Interviewer: The site on this target, a DUF5666 domain-containing protein from an Acidobacteriota bacterium, is mostly strands, with greasy side chains set among acidic and basic ones. How does an antibody cover such a mixed surface?

The target sequence is: MLLPAVAAAHGGMREIRGTIQKVDTDSVIVKRVDGNIEAVQLTPSTTYKVGNAAGSRRDLRAGSRVVVHFGRDGKALEIHLPPRK

The starting antibody Fv is: VH: EVQLVESGGGVVQPGRSLRLSCAASGFTFSSYVMHWVRQAPGKGLEWVAVILVFSSLIYYADSVKGRFTISRDNSKSTLYLQMNNLRAEDTAVYYCARAGGSDPSDGNSINAGFEYWGQGTLVTVSS VL: QSVLTQPPSVSAAPGQKVTISCSGSSSNIGGNYVSWYQQLPGTAPKLLIYDNSKRPSGIPDRFSGSKSGTSATLGITGLQTGDEADYYCGTFDDNTFRTVFGGGTKLTVL

Predicted complex (target, then binder):
Amino acid sequence: MLLPAVAAAHGGMREIRGTIQKVDTDSVIVKRVDGNIEAVQLTPSTTYKVGNAAGSRRDLRAGSRVVVHFGRDGKALEIHLPPRK
Amino acid sequence: EVQLVESGGGVVQPGRSLRLSCAASGFTFSSYVMHWVRQAPGKGLEWVAVILVFSSLIYYADSVKGRFTISRDNSKSTLYLQMNNLRAEDTAVYYCARAGGSDPSDGNSINAGFEYWGQGTLVTVSS
Amino acid sequence: QSVLTQPPSVSAAPGQKVTISCSGSSSNIGGNYVSWYQQLPGTAPKLLIYDNSKRPSGIPDRFSGSKSGTSATLGITGLQTGDEADYYCGTFDDNTFRTVFGGGTKLTVL
Repeated sequence: MLLPAVAAAHGGMREIRGTIQKVDTDSVIVKRVDGNIEAVQLTPSTTYKVGNAAGSRRDLRAGSRVVVHFGRDGKALEIHLPPRK
Repeated sequence: EVQLVESGGGVVQPGRSLRLSCAASGFTFSSYVMHWVRQAPGKGLEWVAVILVFSSLIYYADSVKGRFTISRDNSKSTLYLQMNNLRAEDTAVYYCARAGGSDPSDGNSINAGFEYWGQGTLVTVSS
Repeated sequence: QSVLTQPPSVSAAPGQKVTISCSGSSSNIGGNYVSWYQQLPGTAPKLLIYDNSKRPSGIPDRFSGSKSGTSATLGITGLQTGDEADYYCGTFDDNTFRTVFGGGTKLTVL
């Protein structure tokens, strides 16, 4: 298994990049850049960044680019979204 | 030697319930997205439900939503389908299927191919 | 009514080539990987092609897949009597957020 190249911030934990397809109650569905569609589980501990600023779950939008950093439990640890225009 | 074995099918009257089981072996069950797919006699394949690697992430076909419940017990390597308020149109062979192949990245994918299928269990709903 | 359209049947002689088409839309075949399944009489489906054109281990290279626009094609060369089966295309549909299948194609080897 090849891990994503950007692992240093989270100790070599898994990362995916893609586009948000759908936002559900406890998950976000991401179409990865390789074309695979993966459901990402969100938790109360999941953190969000919008550009360099702190964000929240309310910033998740279908159509947005996204980077997801996973925790050791396989759930979203941190989610990065593009800066607001 | 990946194996998926469905059980729990049978003949029931409309309005009754059945619980299907799919016993999995030969792979790390908890790492794979699992599906139910059904096939009415003489008809094509119809996707029914998916449960992702985390049991809270679940999607259903509109035809079964509110009546069927997919679940998994990772400690027993078993997938379930609870079918309530059965109707004649639910008559089908029910297959469990594992998403993805030998590539670990495909095991998490909702849109991966279904590499392994059980042999199916027949559910007949008739008066 | 299947979301993806396949011919109901095709036939060819042993040793020949056949193709099976699968027609969809931009929300399914156009934007997502296509898989093909073989279902021999009385058996469960078997994955034949994934990711439009890739073969799982154990599938001979006389089976091939391709995709163009909103259509996909399964090709089978060197037909054998053991290839008589139903063949299904499948993919994910972005609009309904579900796996969808074609109606199936019965291949007869004459």

Designer: It has to balance packing against the cost of pulling polar groups out of water. All structures and effects here are computed, not measured. Numbering runs sequentially along each chain, and each mutant is built on and compared with the best design so far, the incumbent.

Interviewer: Heavy Ser109, in CDR-H3, packs against target Asn36 and hydrogen bonds to it. What is the expected effect of S109D?

Designer: It is expected to diminish binding greatly, and no reliable pose emerges. A carboxylate may be unwelcome near target Asp34 and Glu38.

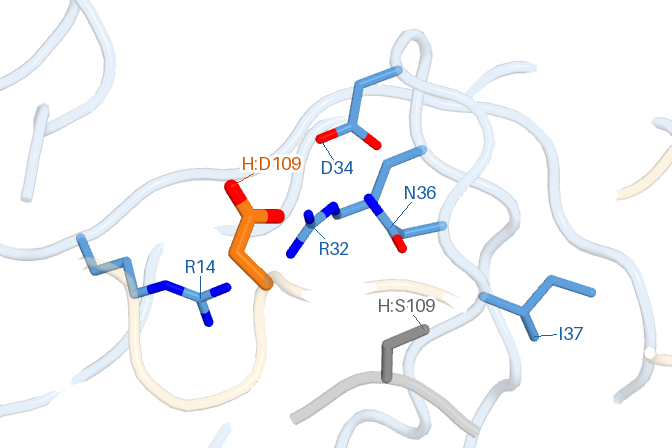
Heavy S109D overlaid on the earlier pose near target Asn36 and Ile37, with the old side chain gray, the new one orange and target residues blue. In every panel, a dashed line is a polar contact in that particular model; the text follows the consensus of the predictions, so the two can differ.

Interviewer: Take heavy P104S with light Y33W, F92K and F97R. Pro104 has no steady contact, while Tyr33 bonds to the target's Asp34 backbone and rests on Gly35. Phe92 covers target Ile37, and Phe97 covers Lys22 and Ile29. Is the target held more firmly?

Designer: No, far less firmly in the prediction, with no dependable placement. Putting positive charges against isoleucines is a plausible cause, but no replacement is isolated.

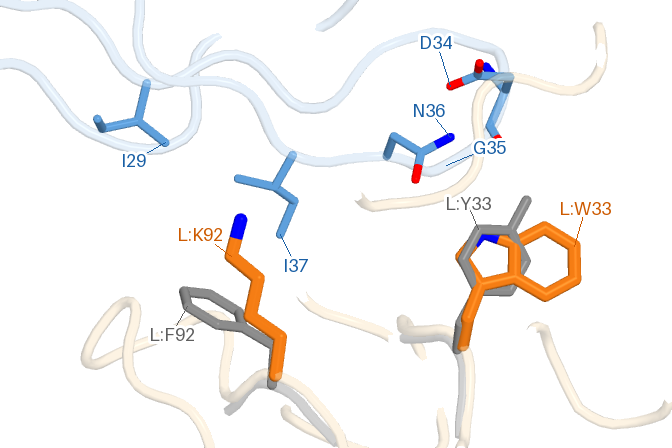
Light Y33W and F92K overlaid on the earlier pose, with target Asp34, Gly35 and Ile37.

Interviewer: Light Asn32 hydrogen bonds to target Lys31, and light Phe97 lies over Lys22 and Ile29. Does N32Q with F97T make a better binder?

Designer: No, a much poorer predicted binder, whose position is uncertain. Threonine probably covers too little of that patch, though the longer glutamine could also be responsible.

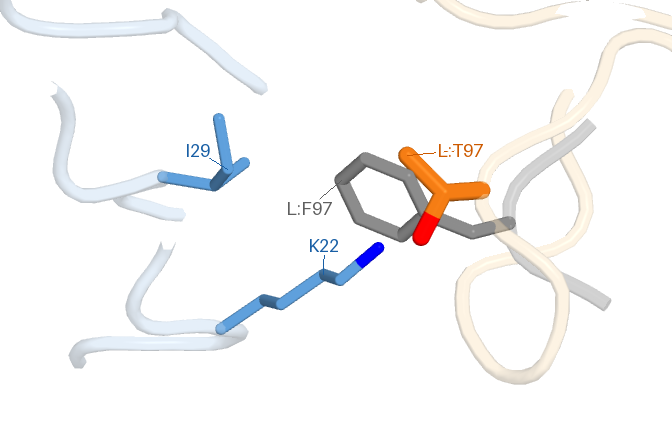
Light F97T overlaid on the earlier pose, with target Lys22 and Ile29.

Interviewer: Light Asp94, in CDR-L3, only grazes target Gln21, Lys31 and Ile37. What should D94Y do?

Designer: It is expected to enhance binding, and this mutant becomes the incumbent. Tyrosine merely brushes Gln21, so the contacts do not explain the gain.

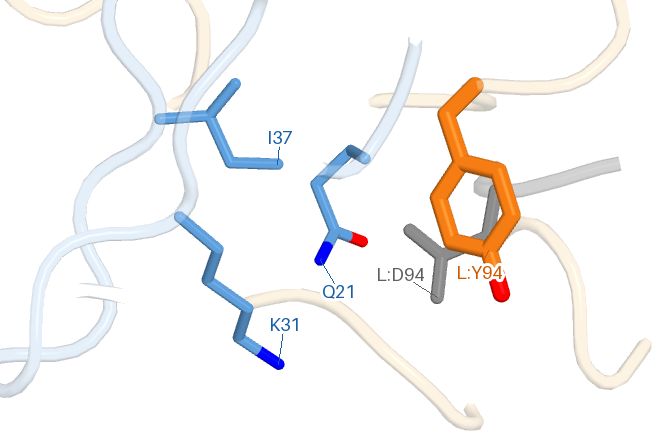
Light D94Y with target Gln21, Lys31 and Ile37.

Interviewer: Heavy Ile110 packs on target Ile37 and pairs with it backbone to backbone. Do heavy I110M and light F97D, which replaces the ring over Lys22 and Ile29, tighten the grip?

Designer: No, the modelled grip is far weaker, and the pose moves. Methionine keeps the Ile37 contacts and reaches Ala39. Aspartate forms a salt bridge with Lys22, but sits near target Asp24 and gives up Ile29. Repulsion and lost packing may outweigh the bridge, although methionine is not cleared.

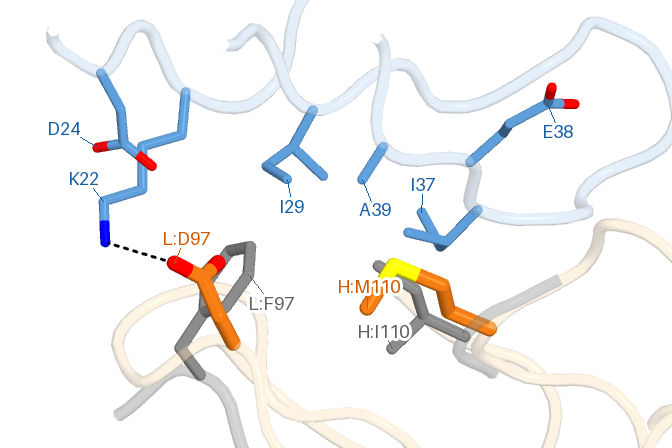
Heavy I110M and light F97D with target Lys22, Asp24, Ile29, Ile37 and Ala39.

Interviewer: Heavy Leu52, in CDR-H2, rests on target Ala39. Is the L52I mutant a better binder?

Designer: No, they are predicted to be on par, so leucine stays. Isoleucine meets the same alanine, presumably offering a similar nonpolar surface.

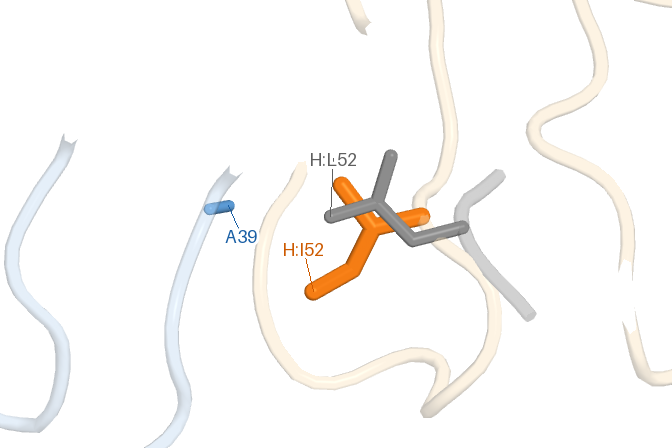
Heavy L52I beside target Ala39.

Interviewer: Heavy Asp106 forms a salt bridge with target Arg32 but lies near Asp34, and heavy Ser109 bonds to Asn36. What is expected of D106S with S109I?

Designer: Binding is expected to improve, and both are carried forward. Ser106 only skims Arg14, Arg32 and Glu38, while Ile109 packs on Asn36 and Glu38. Heavy Asn108 gains a backbone bond with target Ala39, and light Tyr33 settles against Asn36. Relieved repulsion and broader packing may both help, since even polar side chains have carbon stems to cover.

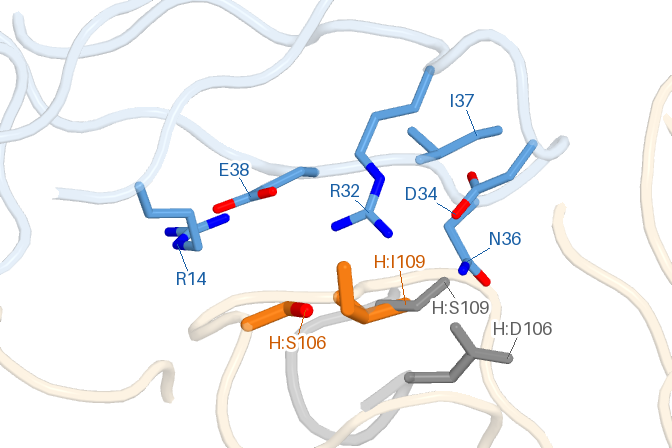
Heavy S109I and D106S with target Arg32, Asp34, Asn36 and Glu38.

Interviewer: Consider heavy P104D and G107S with light Y33F and N95S. Pro104 and Asn95 have no lasting contact, and Gly107 grazes target Arg14. Tyr33 bonds to the Asp34 backbone and covers Gly35 and Asn36. Is the hold firmer?

Designer: Yes, firmer by prediction, and all four enter the incumbent. Asp104 forms salt bridges with target Arg14 and Arg32. Phe33 keeps the packing without the hydrogen bond, Ser107 makes only glancing contact, and Ser95 none that lasts. Heavy Phe54 also picks up target Lys75, and heavy Asn108 adds a bond to the Ala39 backbone. Charge pairing is an attractive explanation, but the credit cannot be divided.

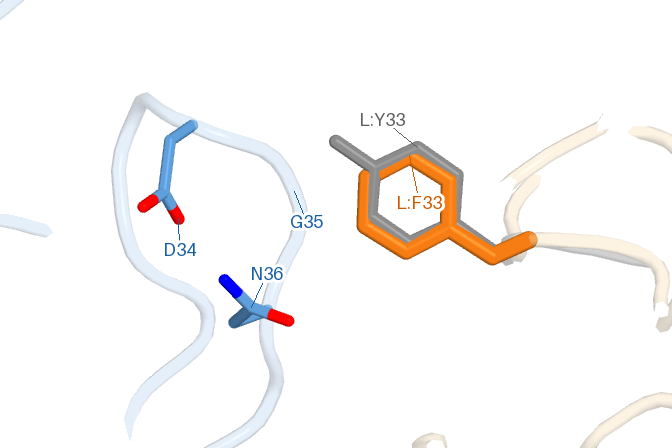
Light Y33F with target Asp34, Gly35 and Asn36.

Interviewer: What about heavy L52Y, L57Y, S107A and I110R? Leu52 now just brushes target Ala39, Leu57 rests on Ser27, and Ser107 skims Arg14, Arg32 and Glu38. Ile110 covers Ile29 and Ile37, with its backbone bond. Is this a better binder?

Designer: No, it is predicted to be far poorer, and no trustworthy pose results. Arginine probably suits those isoleucines badly, and the tyrosines could add crowding.

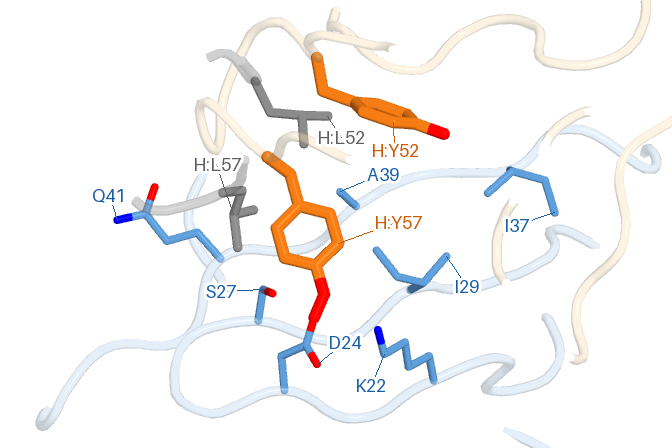
Heavy L57Y and L52Y overlaid on the earlier pose, with target Ser27, Ile29 and Ala39.

Interviewer: Heavy Phe54 packs on target Gln41, Gly74 and Lys75, and heavy Tyr59 bonds to Asp24. Light Gly31 bonds through its backbone to Lys31, and light Phe97 covers Lys22 and Ile29. What do heavy F54Y and Y59W with light G31I and F97Y do?

Designer: They are expected to have essentially no net effect, so none is kept. Tyr54 lies on Asp73 and Gly74, Trp59 moves onto Ile29, and Ile31 and Tyr97 preserve the old contacts. Heavy Ile109 reaches target Arg32 and light Tyr94 packs on Gln21, while heavy Asn108 loses a bond to Ala39. Gains and losses may cancel.

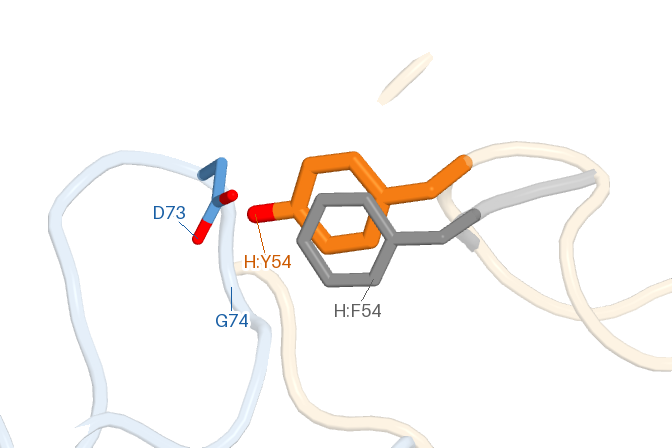
Heavy F54Y with target Asp73 and Gly74, the old binder overlaid on the new pose.

Interviewer: Heavy Ile110 covers target Ile29 and Ile37 and pairs with the latter's backbone. Does I110K alone hold the target more firmly?

Designer: No, much less firmly in the model, which finds no convincing arrangement. Lysine would likely bury a charge against hydrocarbon, and it lacks the branching that suits strand pairing.

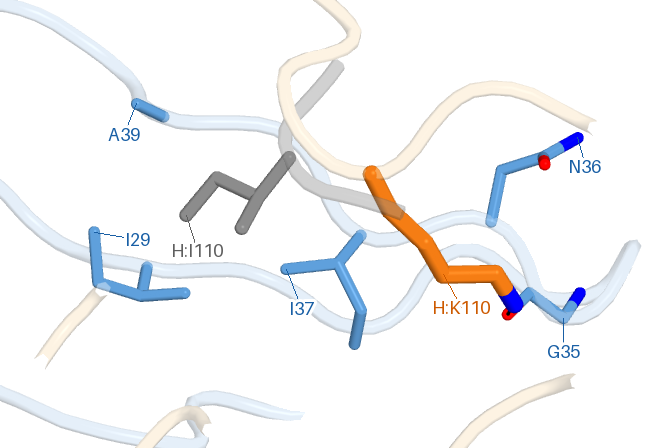
Heavy I110K with target Ile29 and Ile37.

Interviewer: Heavy Tyr59 hydrogen bonds to target Asp24. Does Y59W by itself give a better binder?

Designer: Yes, it is the better predicted binder and the new incumbent. Tryptophan trades that bond for packing on Ile29. Heavy Phe54 leaves target Gln41 and gains Asp73, heavy Asn108 loses a bond to Ala39, and light Phe92 slips off Ile37. Covering an isoleucine seems worth more than a hydrogen bond that water can replace. The other replacements in the earlier Trp59 mutant may have masked this benefit.

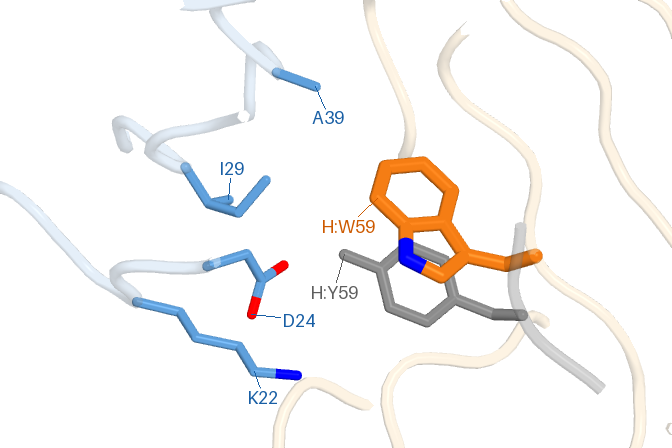
Heavy Y59W with target Asp24 and Ile29.

Interviewer: Heavy Asn108 packs on target Ala39 and pairs with its backbone. What is the expected effect of N108Y?

Designer: It is expected to weaken binding sharply. The backbone bond survives, but the packing goes. Heavy Phe54 leaves target Asp73 and Gly74 for Gln41, and heavy Ser56 loses its bond to Gln41, though light Phe92 regains Ile37. The ring may be too bulky, displacing CDR-H2.

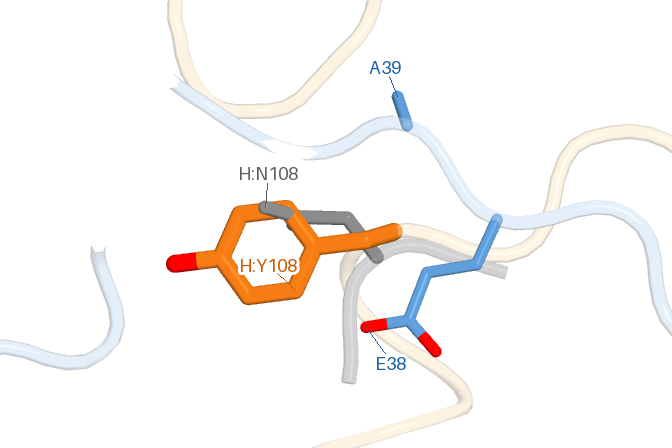
Heavy N108Y with target Glu38 and Ala39.

Interviewer: Heavy Leu52 brushes target Ala39, and heavy Ser107 grazes Arg14 and Glu38. Do L52V and S107G give a firmer hold?

Designer: No, the predicted hold is far looser, and the pose shifts. Valine still grazes Ala39, and glycine has no steady contact. Heavy Phe54 slides from target Asp73 and Gly74 to Ala39 and Gln41, heavy Leu57 meets Asp24, and heavy Ser56 releases Gln41. The original residues may support their loops, since such faint contacts explain little.

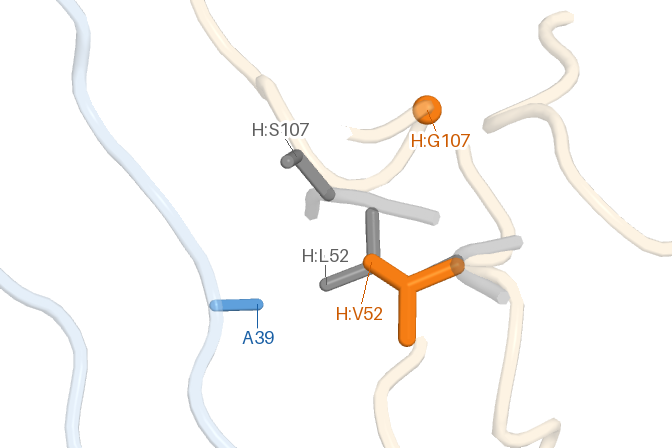
Heavy S107G and L52V with target Ala39, the old binder overlaid on the new pose.

Interviewer: Heavy Ser56 bonds to target Gln41, Leu57 rests on Ser27, Trp59 covers Ile29, and Ile110 grips Ile37. Do heavy S56L, L57H, W59F and I110F make a better binder?

Designer: No, a far poorer one by prediction, with no credible pose. Leucine cannot supply serine's side-chain bond, and phenylalanine may crowd position 110, but any of the four could contribute.

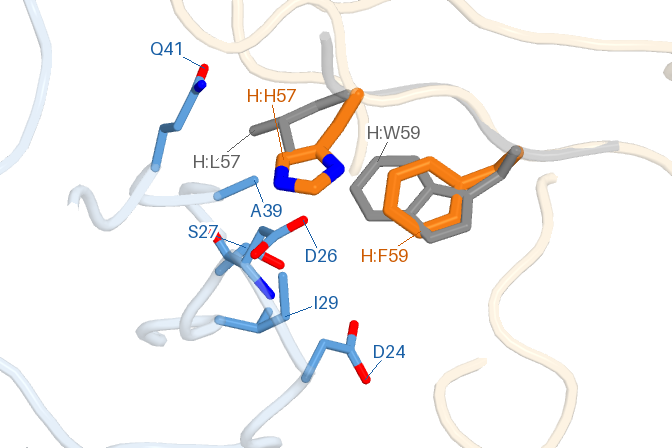
Heavy L57H and W59F overlaid on the earlier pose, with target Asp24, Ser27 and Ile29.

Interviewer: Heavy Leu52 grazes target Ala39, Trp59 covers Ile29, and Ile109 covers Asn36 and Glu38, while light Phe33 lies on Gly35 and Asn36. What is expected of heavy L52Q, W59Y and I109N with light F33Y?

Designer: Binding is expected to fall steeply. Gln52 still grazes Ala39, and hydrogen bonds return: Tyr59 to Asp24, Asn109 to Asn36, and Tyr33 to the Asp34 backbone. Other packing reshuffles, with heavy Phe54 losing target Asp73 and heavy Asn108 moving from Ala39 to Glu38. The new bonds apparently fail to repay the lost nonpolar cover.

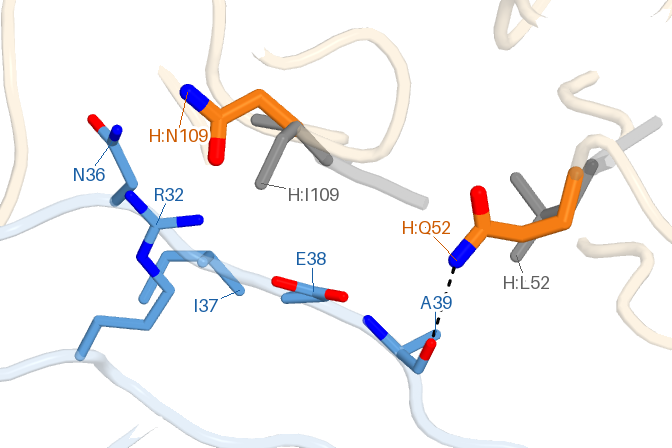
Heavy I109N and L52Q with target Asn36, Glu38 and Ala39.

Interviewer: Which design is best overall?

Designer: The one carrying heavy Y59W, P104D, D106S, G107S and S109I with light Y33F, D94Y and N95S. It is predicted to bind far better than the start, with a confidently modelled interface.

Its sequence is: VH: EVQLVESGGGVVQPGRSLRLSCAASGFTFSSYVMHWVRQAPGKGLEWVAVILVFSSLIWYADSVKGRFTISRDNSKSTLYLQMNNLRAEDTAVYYCARAGGSDDSSSNIINAGFEYWGQGTLVTVSS VL: QSVLTQPPSVSAAPGQKVTISCSGSSSNIGGNFVSWYQQLPGTAPKLLIYDNSKRPSGIPDRFSGSKSGTSATLGITGLQTGDEADYYCGTFDYSTFRTVFGGGTKLTVL

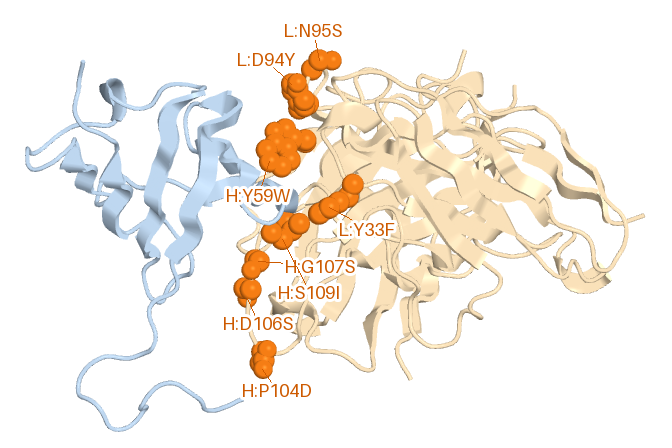
The final complex, with the target pale blue, the binder pale orange and side chains that differ from the start as orange spheres.

Interviewer: What does this target want from a binder?

Designer: The predictions favor CDR-H3 lying along the target strand from Gly35 to Ala39. Heavy Asn108 and Ile110 pair with its backbone, heavy Asn111 bonds to Gly35 and Ile37, and a nonpolar heavy Ile109 covers Asn36 and Glu38.

Around that, they favor aromatic cover: heavy Trp59 and light Phe97 on target Ile29, light Phe33 on Gly35 and Asn36, and heavy Phe54 on Asp73 and Gly74. Heavy Leu57 rests on Ser27, while heavy Ser56 and the light Gly31 backbone bond to Gln41 and Lys31. An acid at heavy 104 may help, though its salt bridges are not among the final model's main contacts.

They argue against aspartate at heavy 109, lysine at heavy 110 and a bulky ring at heavy 108. Less certainly, since those replacements come in groups, they discourage small or charged residues at light 97 and trading nonpolar packing for side-chain hydrogen bonds.